User: The target is N-acylneuraminate cytidylyltransferase from Pseudomonadota.

Target sequence: MRVLALIPARGGSKGFPGKNLALMAGRPLLDWTIQAALACPAVSRTVLSTDDAAIAEAGRLAGAETPFLRPAALAEDATPALPVIVHAIETLAAEGDVFDAVAYLQPTSPLRAAADIARAIALMTQTGADTIVSVVPVPHPFSPTSLMQETSDGRLEFCAPPEARRFRRQDKERLFARNGPAILLSRTATLMGGELYGPHIRALPMHAFRSIDIDTAEDLMLAEAVFPLAAATLAGERA

Starting minibinder: SEEEKELMEALEKLGPYFLDLMKEKLRGRKKFSVDDLTEEELEEIAERLIELGIPEKDVRIVMNFIRKRIREKR

The two are predicted to dock like this:
């Protein structure tokens, strides 16, 4: 299976200016994701999609390929992921290179490791899934059927309709939340068909310490604070 | 190894709760690592995790891992 690692990094982050180049544990945030992709033998190419020439140069120096600049129209705050991915697929296909799947790897998940990417690719092969998405487990009290919301007049209501609610904790359902996602791996056919997620989706559970999503300077500080524990979670997985 | 497996299991149980406690410790600080925790802070964190219902054995496994790291950096 030929897999493209696509790393999106636009220059115009308003909530955290310069986020992709901010240092975490002595290295730029972007560099952690590039190195994870490069260290994964199952990844065929590591390509950076950015509209920013300085980010493109930083990514190239870190070892990513920058065969194009992302069009400015695809680098706005509200730009969805799918057009960014399709642009990369089409641009590389026009140059004669096609892929079976794309691993969409946001730089804001710097603690996702090469081993996580390898597990995602292996899981797609083993299950025949259209999409692998990285997740963390959700405790049952936080399930959609257990959640309640407060109305404007101070009353509680269930979020889920009555027919969907469950009373028993012993139900077999395993609940997950996407962790960014740190890894979104989808088949090229699914993506070119207009969907980020295909009909057959499999979960890639990841440790909470490797699942930190960086949106603020405080998130970055948290990632740095627990970095040694995140590293420790990998030692057991090599066995 | 058995020790690595026990640590992995303990880390899974602590995961999100430990992250929340670390966010509290980070407030008002510039740079901070688990390697900078004092023994008093480690015991405070351990007590709070146990109060949340996490098994004391698993809390102690993680706290001892952090203590070992701090000792080895000196």
């Amino acid at each position: 299976m030929r897999v493209l690692a696509l790393i999106p990094a636009r220059g115009g982050s308003k909530g955290f200016p310069g986020k992709n180049l901010a240092l975490m544990a002595g290295r730029p945030l972007l560099d952690w994701t590039i190195q994870a992709a490069l260290a994964c033998p199952a990844v065929s190419r590591t390509v950076l999609s950015t509209d920013d020439a300085a980010i493109a140069e930083a990514g190239r120096l870190a070892g990513a390929e920058t065969p194009f600049l992302r069009p400015a129209a695809l680098a706005e705050d509200a730009t969805p992921a799918l057009p960014v991915i399709v642009h990369a697929i089409e641009t590389l296909a026009a140059e004669g290179d096609v892929f079976d799947a794309v691993a969409y790897l946001q730089p804001t998940s710097p603690l996702r490791a090469a081993a996580d990417i390898a597990r995602a690719i292996a899981l797609m092969t083993q299950t025949g899934a259209d999409t692998i998405v990285s997740v963390v487990p959700v405790p049952h009290p936080f399930s959609p059927t257990s959640l309640m919301q407060e109305t404007s007049d101070g009353r509680l209501e269930f979020c889920a309709p009555p027919e969907a609610r469950r009373f028993r904790r012993q139900d077999k359902e395993r609940l997950f939340a996407r962790n960014g996602p740190a890894i979104l791996l989808s088949r090229t056919a699914t993506l070119m068909g207009g969907e980020l997620y295909g009909p057959h989706i499999r979960a890639l559970p990841m440790h909470a310490f490797r699942s930190i999503d960086i949106d603020t300077a405080e998130d970055l500080m948290l990632a740095e604070a627990v970095f040694p524990l995140a590293a420790a979670t990998l030692a057991g997985e090599r066995a | 190894s058995e020790e690595e497996k026990e640590l992995m299991e303990a880390l899974e149980k602590l995961g999100p709760y430990f992250l929340d406690l670390m966010k509290e410790k980070l407030r008002g600080r510039k740079k901070f690592s688990v390697d900078d925790l004092t023994e008093e802070e480690l015991e405070e964190i351990a007590e709070r995790l146990i109060e949340l219902g996490i098994p004391e054995k698993d809390v102690r496994i993680v706290m001892n891992f952090i203590r070992k790291r701090i000792r080895e950096k000196r």

Model: All structures and binding outcomes here are computed predictions, not experimental measurements.

User: What happens with binder Leu26 to Gly plus Val34 to Tyr?

Model: Leu26, in helix 2, touches target Met221 and Leu222. Loop residue Val34 meets target Pro228 and Leu229 and shares a backbone hydrogen bond with Ala225. The calculation strongly disfavors this variant, and the starting design remains the parent sequence. No reliable binding arrangement emerges. Glycine may weaken the helix, or tyrosine may crowd the loop.

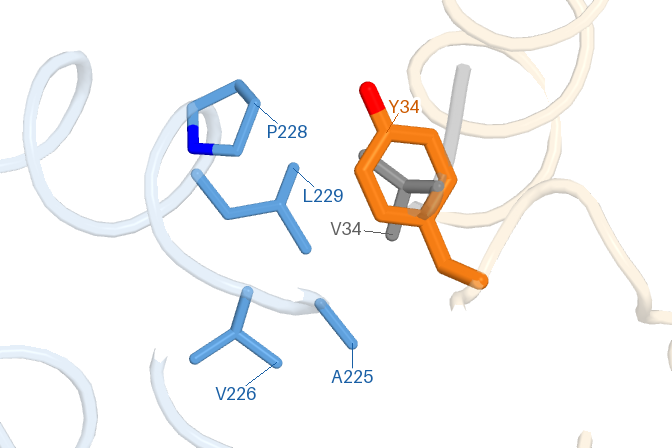
Val34 to Tyr, with the old side chain gray, the new one orange, and target Ala225, Pro228 and Leu229 blue. The close-ups each come from a single predicted structure, whose polar contacts are dashed; some don't hold up in repeat predictions, and the text doesn't count them.

User: And Met8 to Tyr?

Model: Met8, in helix 1, lies against target Thr233 and Gly236. The replacement is expected to enhance affinity greatly, and this variant becomes the parent sequence. Tyrosine keeps both contacts, reaches target His207 and Glu237, and hydrogen-bonds to the latter. Its broad ring and polar tip probably suit this partly polar patch.

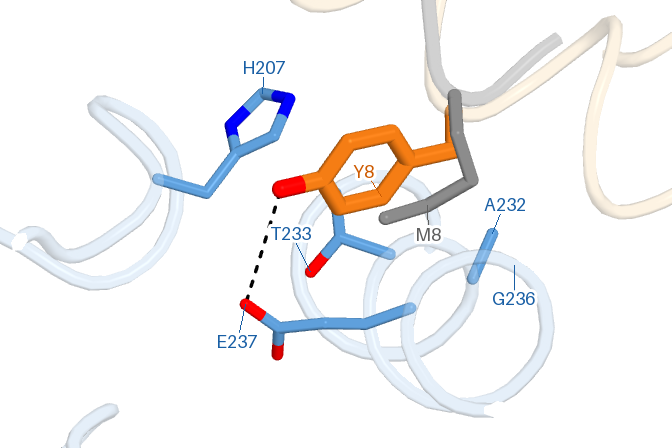
Met8 to Tyr beside target His207, Thr233, Gly236 and Glu237.

User: What about Glu12 to Ala?

Model: Glu12, in helix 1, has a backbone hydrogen bond with target His207. Predicted affinity hardly changes, so the parent sequence stays. Alanine keeps that bond and rests against His207, suggesting the acid is dispensable.

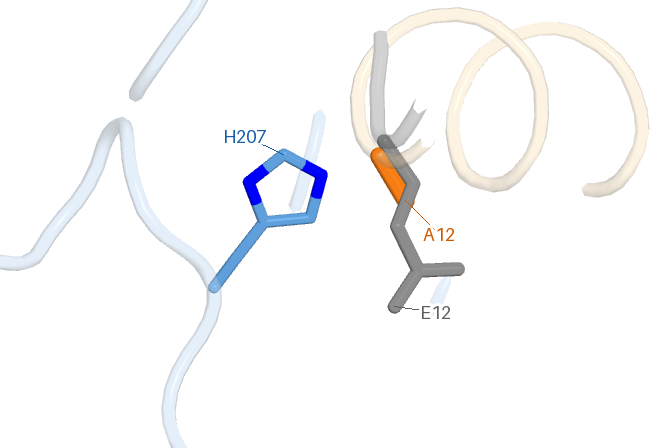
Glu12 to Ala beside target His207.

User: Leu11 to Ile with Arg69 to Ala?

Model: Leu11, in helix 1, contacts target Phe209 and Leu229, while Arg69, in helix 4, meets target Pro228. The variant badly underperforms in silico. Isoleucine loses Leu229, alanine loses Pro228, and binder Tyr8 leaves target Thr233 and Gly236. Altered branching or the shortened side chain could be shifting the binder.

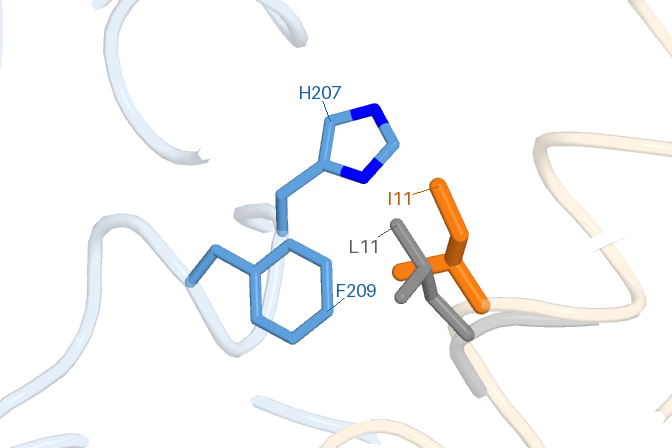
Leu11 to Ile near target His207 and Phe209, with the old binder overlaid on the new pose.

User: How about Phe18 to Leu and Ile66 to Gln?

Model: Phe18, in helix 2, touches target Phe209 and Leu229, and Ile66, in helix 4, also touches Leu229. The pair is predicted to destabilize the complex severely. Leucine retains only Phe209, and glutamine merely grazes Leu229. Poorer hydrophobic cover of Leu229 is a plausible cause.

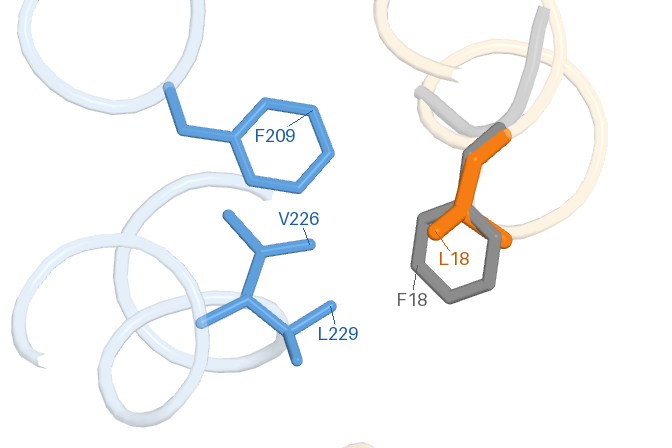
Phe18 to Leu near target Phe209, Val226 and Leu229.

User: Phe65 to Ile together with Arg69 to His?

Model: From helix 4, Phe65 contacts target Leu229 and Ala232, and Arg69 contacts target Pro228. This variant is heavily disfavored by the calculation. Its placement is too uncertain to assign contacts, though the shorter side chains may fail to reach the target helix.

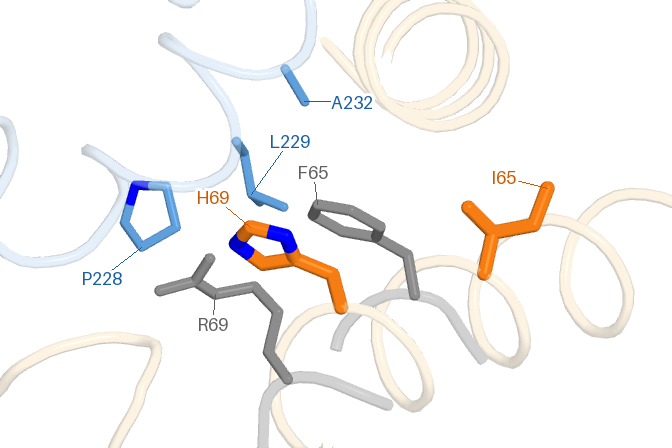
Phe65 to Ile and Arg69 to His, overlaid on the parent's pose near target Pro228, Leu229 and Ala232.

User: What do Phe18 to His and Ser33 to Leu do?

Model: Phe18 sits against target Phe209 and Leu229, while loop residue Ser33 skims target Glu224, Ala225 and Pro228. The replacements are expected to reduce affinity sharply. No dependable pose results. Histidine may be too polar for this hydrophobic patch, but its effect is not isolated.

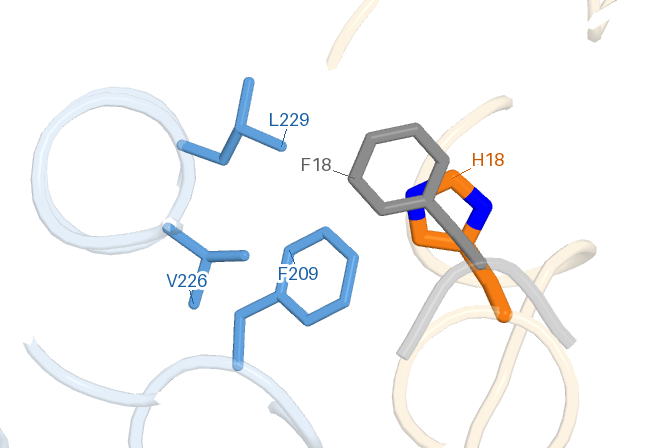
Phe18 to His near target Phe209, Val226 and Leu229.

User: Leu19 to Phe with Leu26 to Ile?

Model: In helix 2, Leu19 touches target Phe209 and Val226, and Leu26 touches target Met221, Leu222 and Ala225. The variant outperforms in silico, so both replacements join Tyr8 in the parent sequence. Phenylalanine adds target Ala208, Ile212 and Leu222, while isoleucine gives up Ala225. Binder Glu12 gains another hydrogen bond to target His207, and binder Lys23 moves from target Leu222 to Glu218. The ring probably covers the hydrophobic surface more fully, although neither replacement can be credited alone.

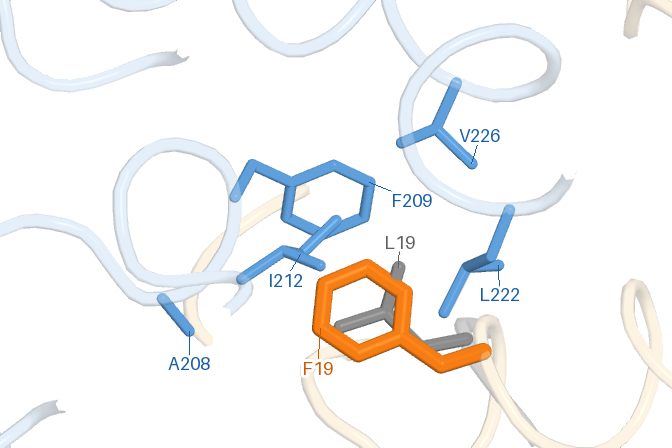
Leu19 to Phe among target Ala208, Phe209, Ile212, Leu222 and Val226.

User: And Glu4 to Ala?

Model: Glu4, in helix 1, leans on target Ala235. The calculation shows no real preference, and the parent sequence stands. Alanine preserves the contact, which apparently needs no charge.

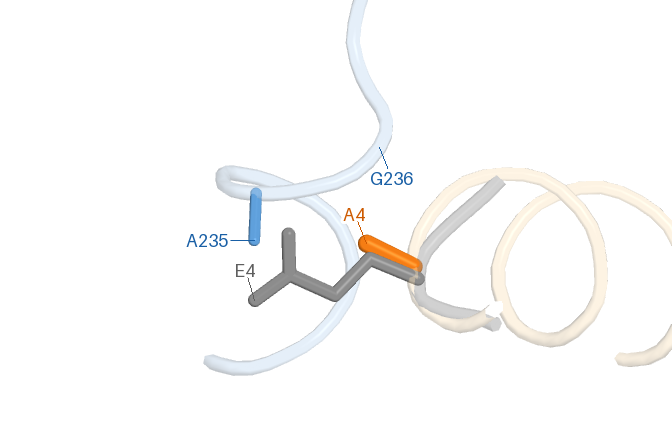
Glu4 to Ala beside target Ala235 and Gly236.

User: What about Tyr8 to His plus Leu11 to Phe?

Model: Tyr8 contacts target His207, Thr233, Gly236 and Glu237, and Leu11 contacts target Phe209 and Leu229. A large drop in affinity is expected. Yet both positions keep their partners, histidine hydrogen-bonds to Glu237, and phenylalanine adds Thr233. Binder Glu12 loses its extra hydrogen bond and Lys23 shifts back, but the contacts do not explain so large a decline.

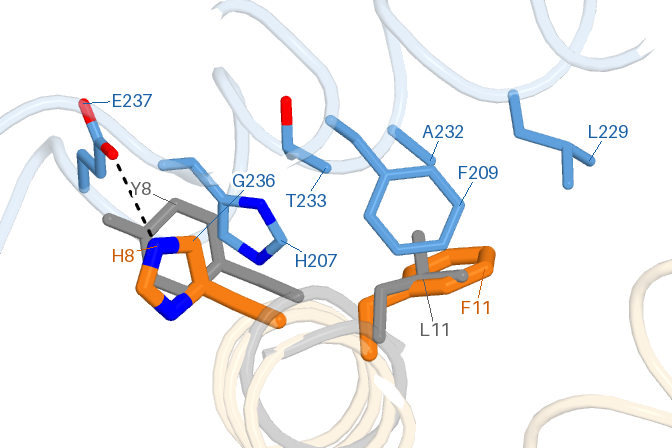
Tyr8 to His and Leu11 to Phe near target His207, Phe209, Leu229, Thr233 and Glu237.

User: Phe18 to Arg and Lys31 to Met?

Model: Phe18 now covers target Phe209, Val226 and Leu229, whereas loop residue Lys31 only brushes target Glu224. The pair is predicted to destabilize the complex greatly. The binder cannot be placed reliably, possibly because burying arginine's charge among hydrophobic residues is costly.

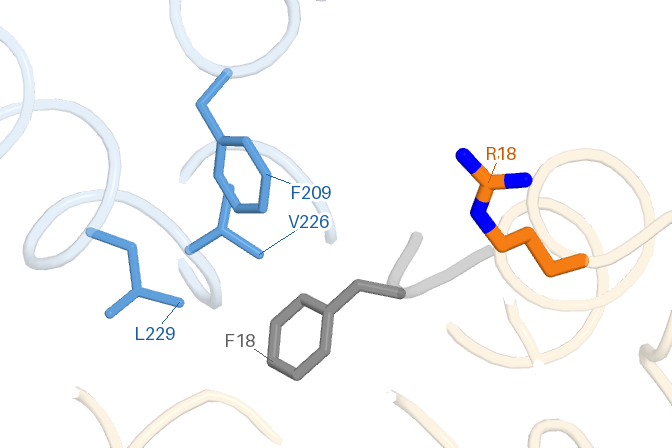
Phe18 to Arg, overlaid on the parent's pose near target Phe209, Val226 and Leu229.

User: How does Phe65 to Tyr fare?

Model: Phe65 rests on target Leu229 and Ala232. The variant roughly matches the parent sequence in silico and is not adopted. Tyrosine holds both contacts, suggesting there is room for its hydroxyl.

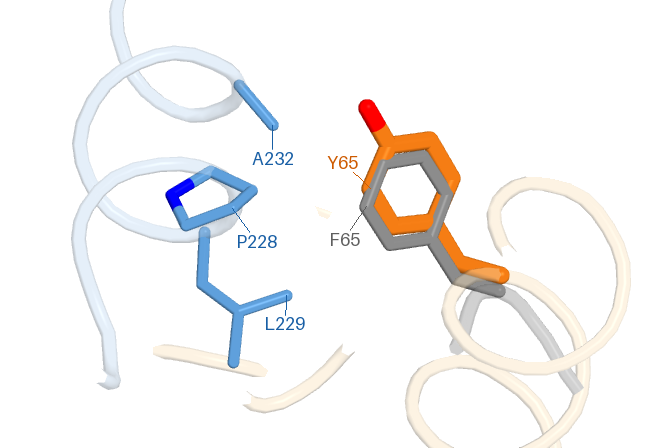
Phe65 to Tyr near target Pro228, Leu229 and Ala232.

User: Glu4 to Ala combined with Glu12 to Ser?

Model: Glu4 touches target Ala235, and Glu12 lies against target His207 and hydrogen-bonds to it. Expected affinity is about the same, so neither replacement is kept. Alanine maintains its contact and serine the hydrogen bonding, so neither charge seems necessary.

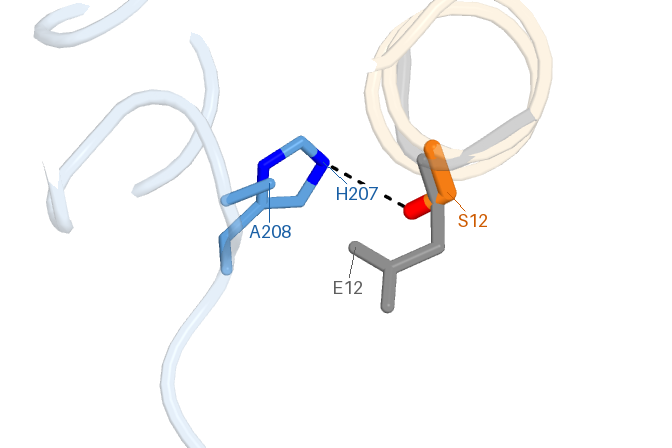
Glu12 to Ser beside target His207 and Ala208.

User: What happens with Arg27 to Tyr and Lys30 to Met?

Model: In the binder's loop, Arg27 forms a salt bridge with target Glu218, and Lys30 grazes target Met221. The calculation disfavors this variant. Tyrosine finds no lasting contact, methionine stays marginal, and binder Glu12 loses its extra hydrogen bond. Neutral variants lose that bond too, making the missing salt bridge the likelier cause.

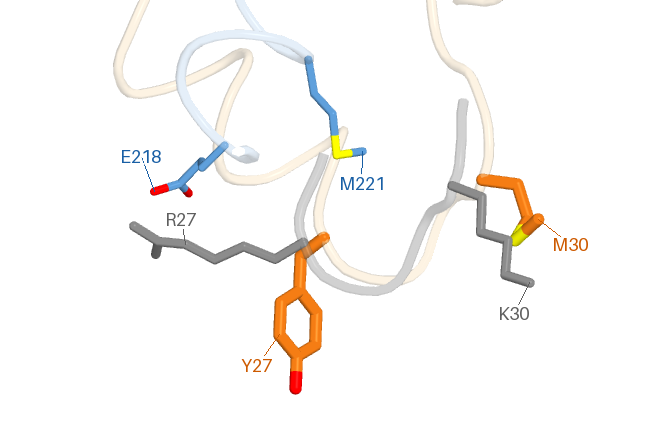
Arg27 to Tyr and Lys30 to Met near target Glu218 and Met221.

User: Met22 to Phe plus Phe32 to Lys?

Model: Met22, in helix 2, lightly touches target Leu222 and Val226, and loop residue Phe32 skims target Met221, Glu224 and Ala225. In silico, the variant underperforms by a wide margin. The new phenylalanine reaches Ala225, which lysine only brushes. Binder Ile26 loses target Leu222, and binder Val34 loses target Pro228. Added bulk or the loss of the loop's ring may disturb these neighbors.

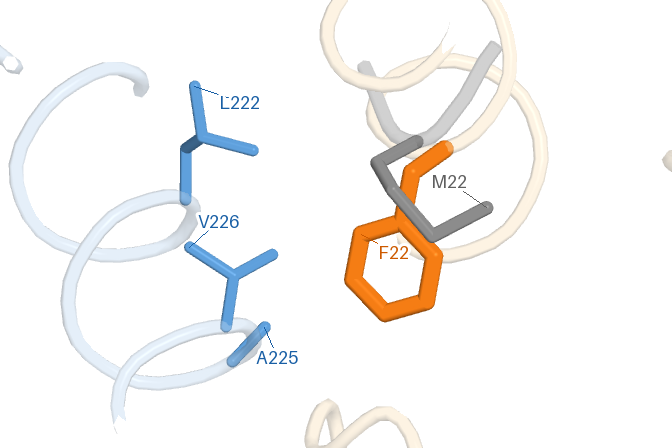
Met22 to Phe near target Leu222, Ala225 and Val226.

User: And Arg29 to His with Ser33 to Ile?

Model: Both loop residues make glancing contacts, Arg29 with target Met221 and Ser33 with target Ala225 and Pro228. Predicted stability is essentially unchanged, and the parent sequence stays. Histidine remains peripheral, while isoleucine settles against target Glu224 and Ala225, perhaps too exposed to contribute much.

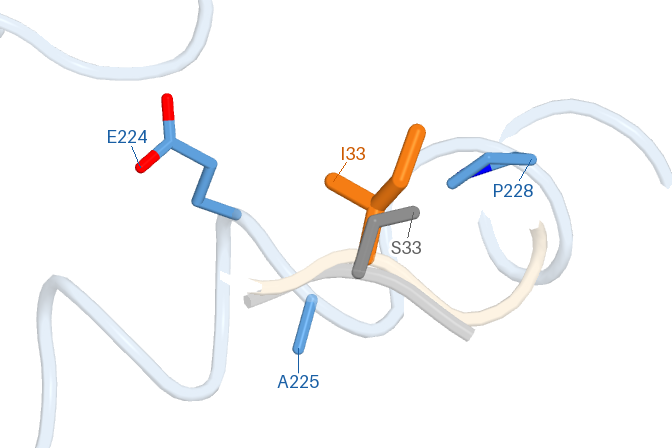
Ser33 to Ile near target Glu224, Ala225 and Pro228.

User: What about Asp35 to Glu?

Model: Loop residue Asp35 just reaches target Pro228. The replacement is neither favored nor disfavored by the calculation, and is not kept. The longer glutamate meets Pro228 and binder Phe32 gains target Ala225, but binder Arg69 loses Pro228, so the changes may cancel.

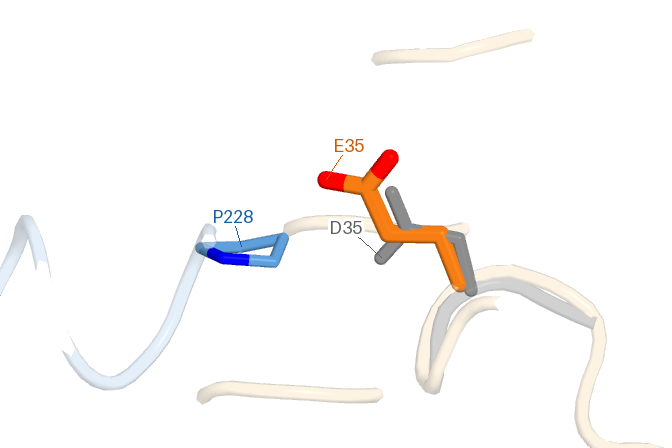
Asp35 to Glu beside target Pro228.

User: Which design is best overall, and what does this target want?

Model: The best carries Met8 to Tyr, Leu19 to Phe and Leu26 to Ile. It far outperforms the starting design in silico, with a confidently predicted interface.

Final sequence: SEEEKELYEALEKLGPYFFDLMKEKIRGRKKFSVDDLTEEELEEIAERLIELGIPEKDVRIVMNFIRKRIREKR

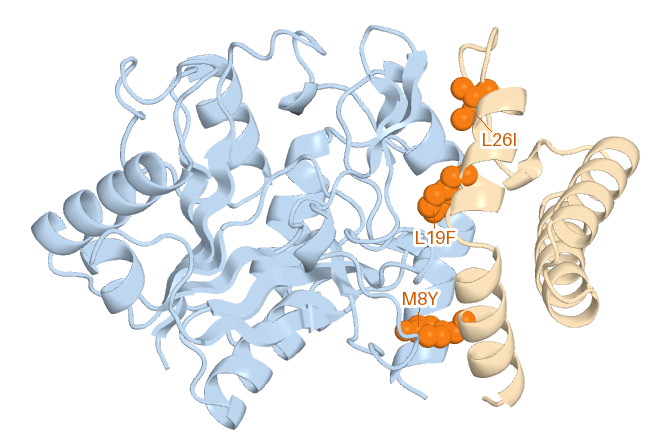
The final complex, with the target pale blue, the binder pale orange, and side chains that differ from the start as orange spheres.

The predictions favor hydrophobic cover of target Phe209, Leu222, Val226 and Leu229. The binder supplies it through rings at positions 18, 19 and 65, where the last can be Phe or Tyr, and aliphatic side chains at 11, 26, 34 and 66. Around this core, they favor binder Tyr8 against target His207 and Glu237, the clearest single gain, and probably Arg27 paired with target Glu218 and Arg69 beside target Pro228. Binder positions 4, 12, 29, 33 and 35 tolerate some change without benefit.

What to avoid is less certain, since every disfavored variant combines replacements. The predictions argue against smaller or polar residues at 18, reshaping Leu11, shortening side chains at 65 or 69, and removing the salt bridge. They also disfavor glycine at 26 with tyrosine at 34, and phenylalanine at 22 with lysine at 32.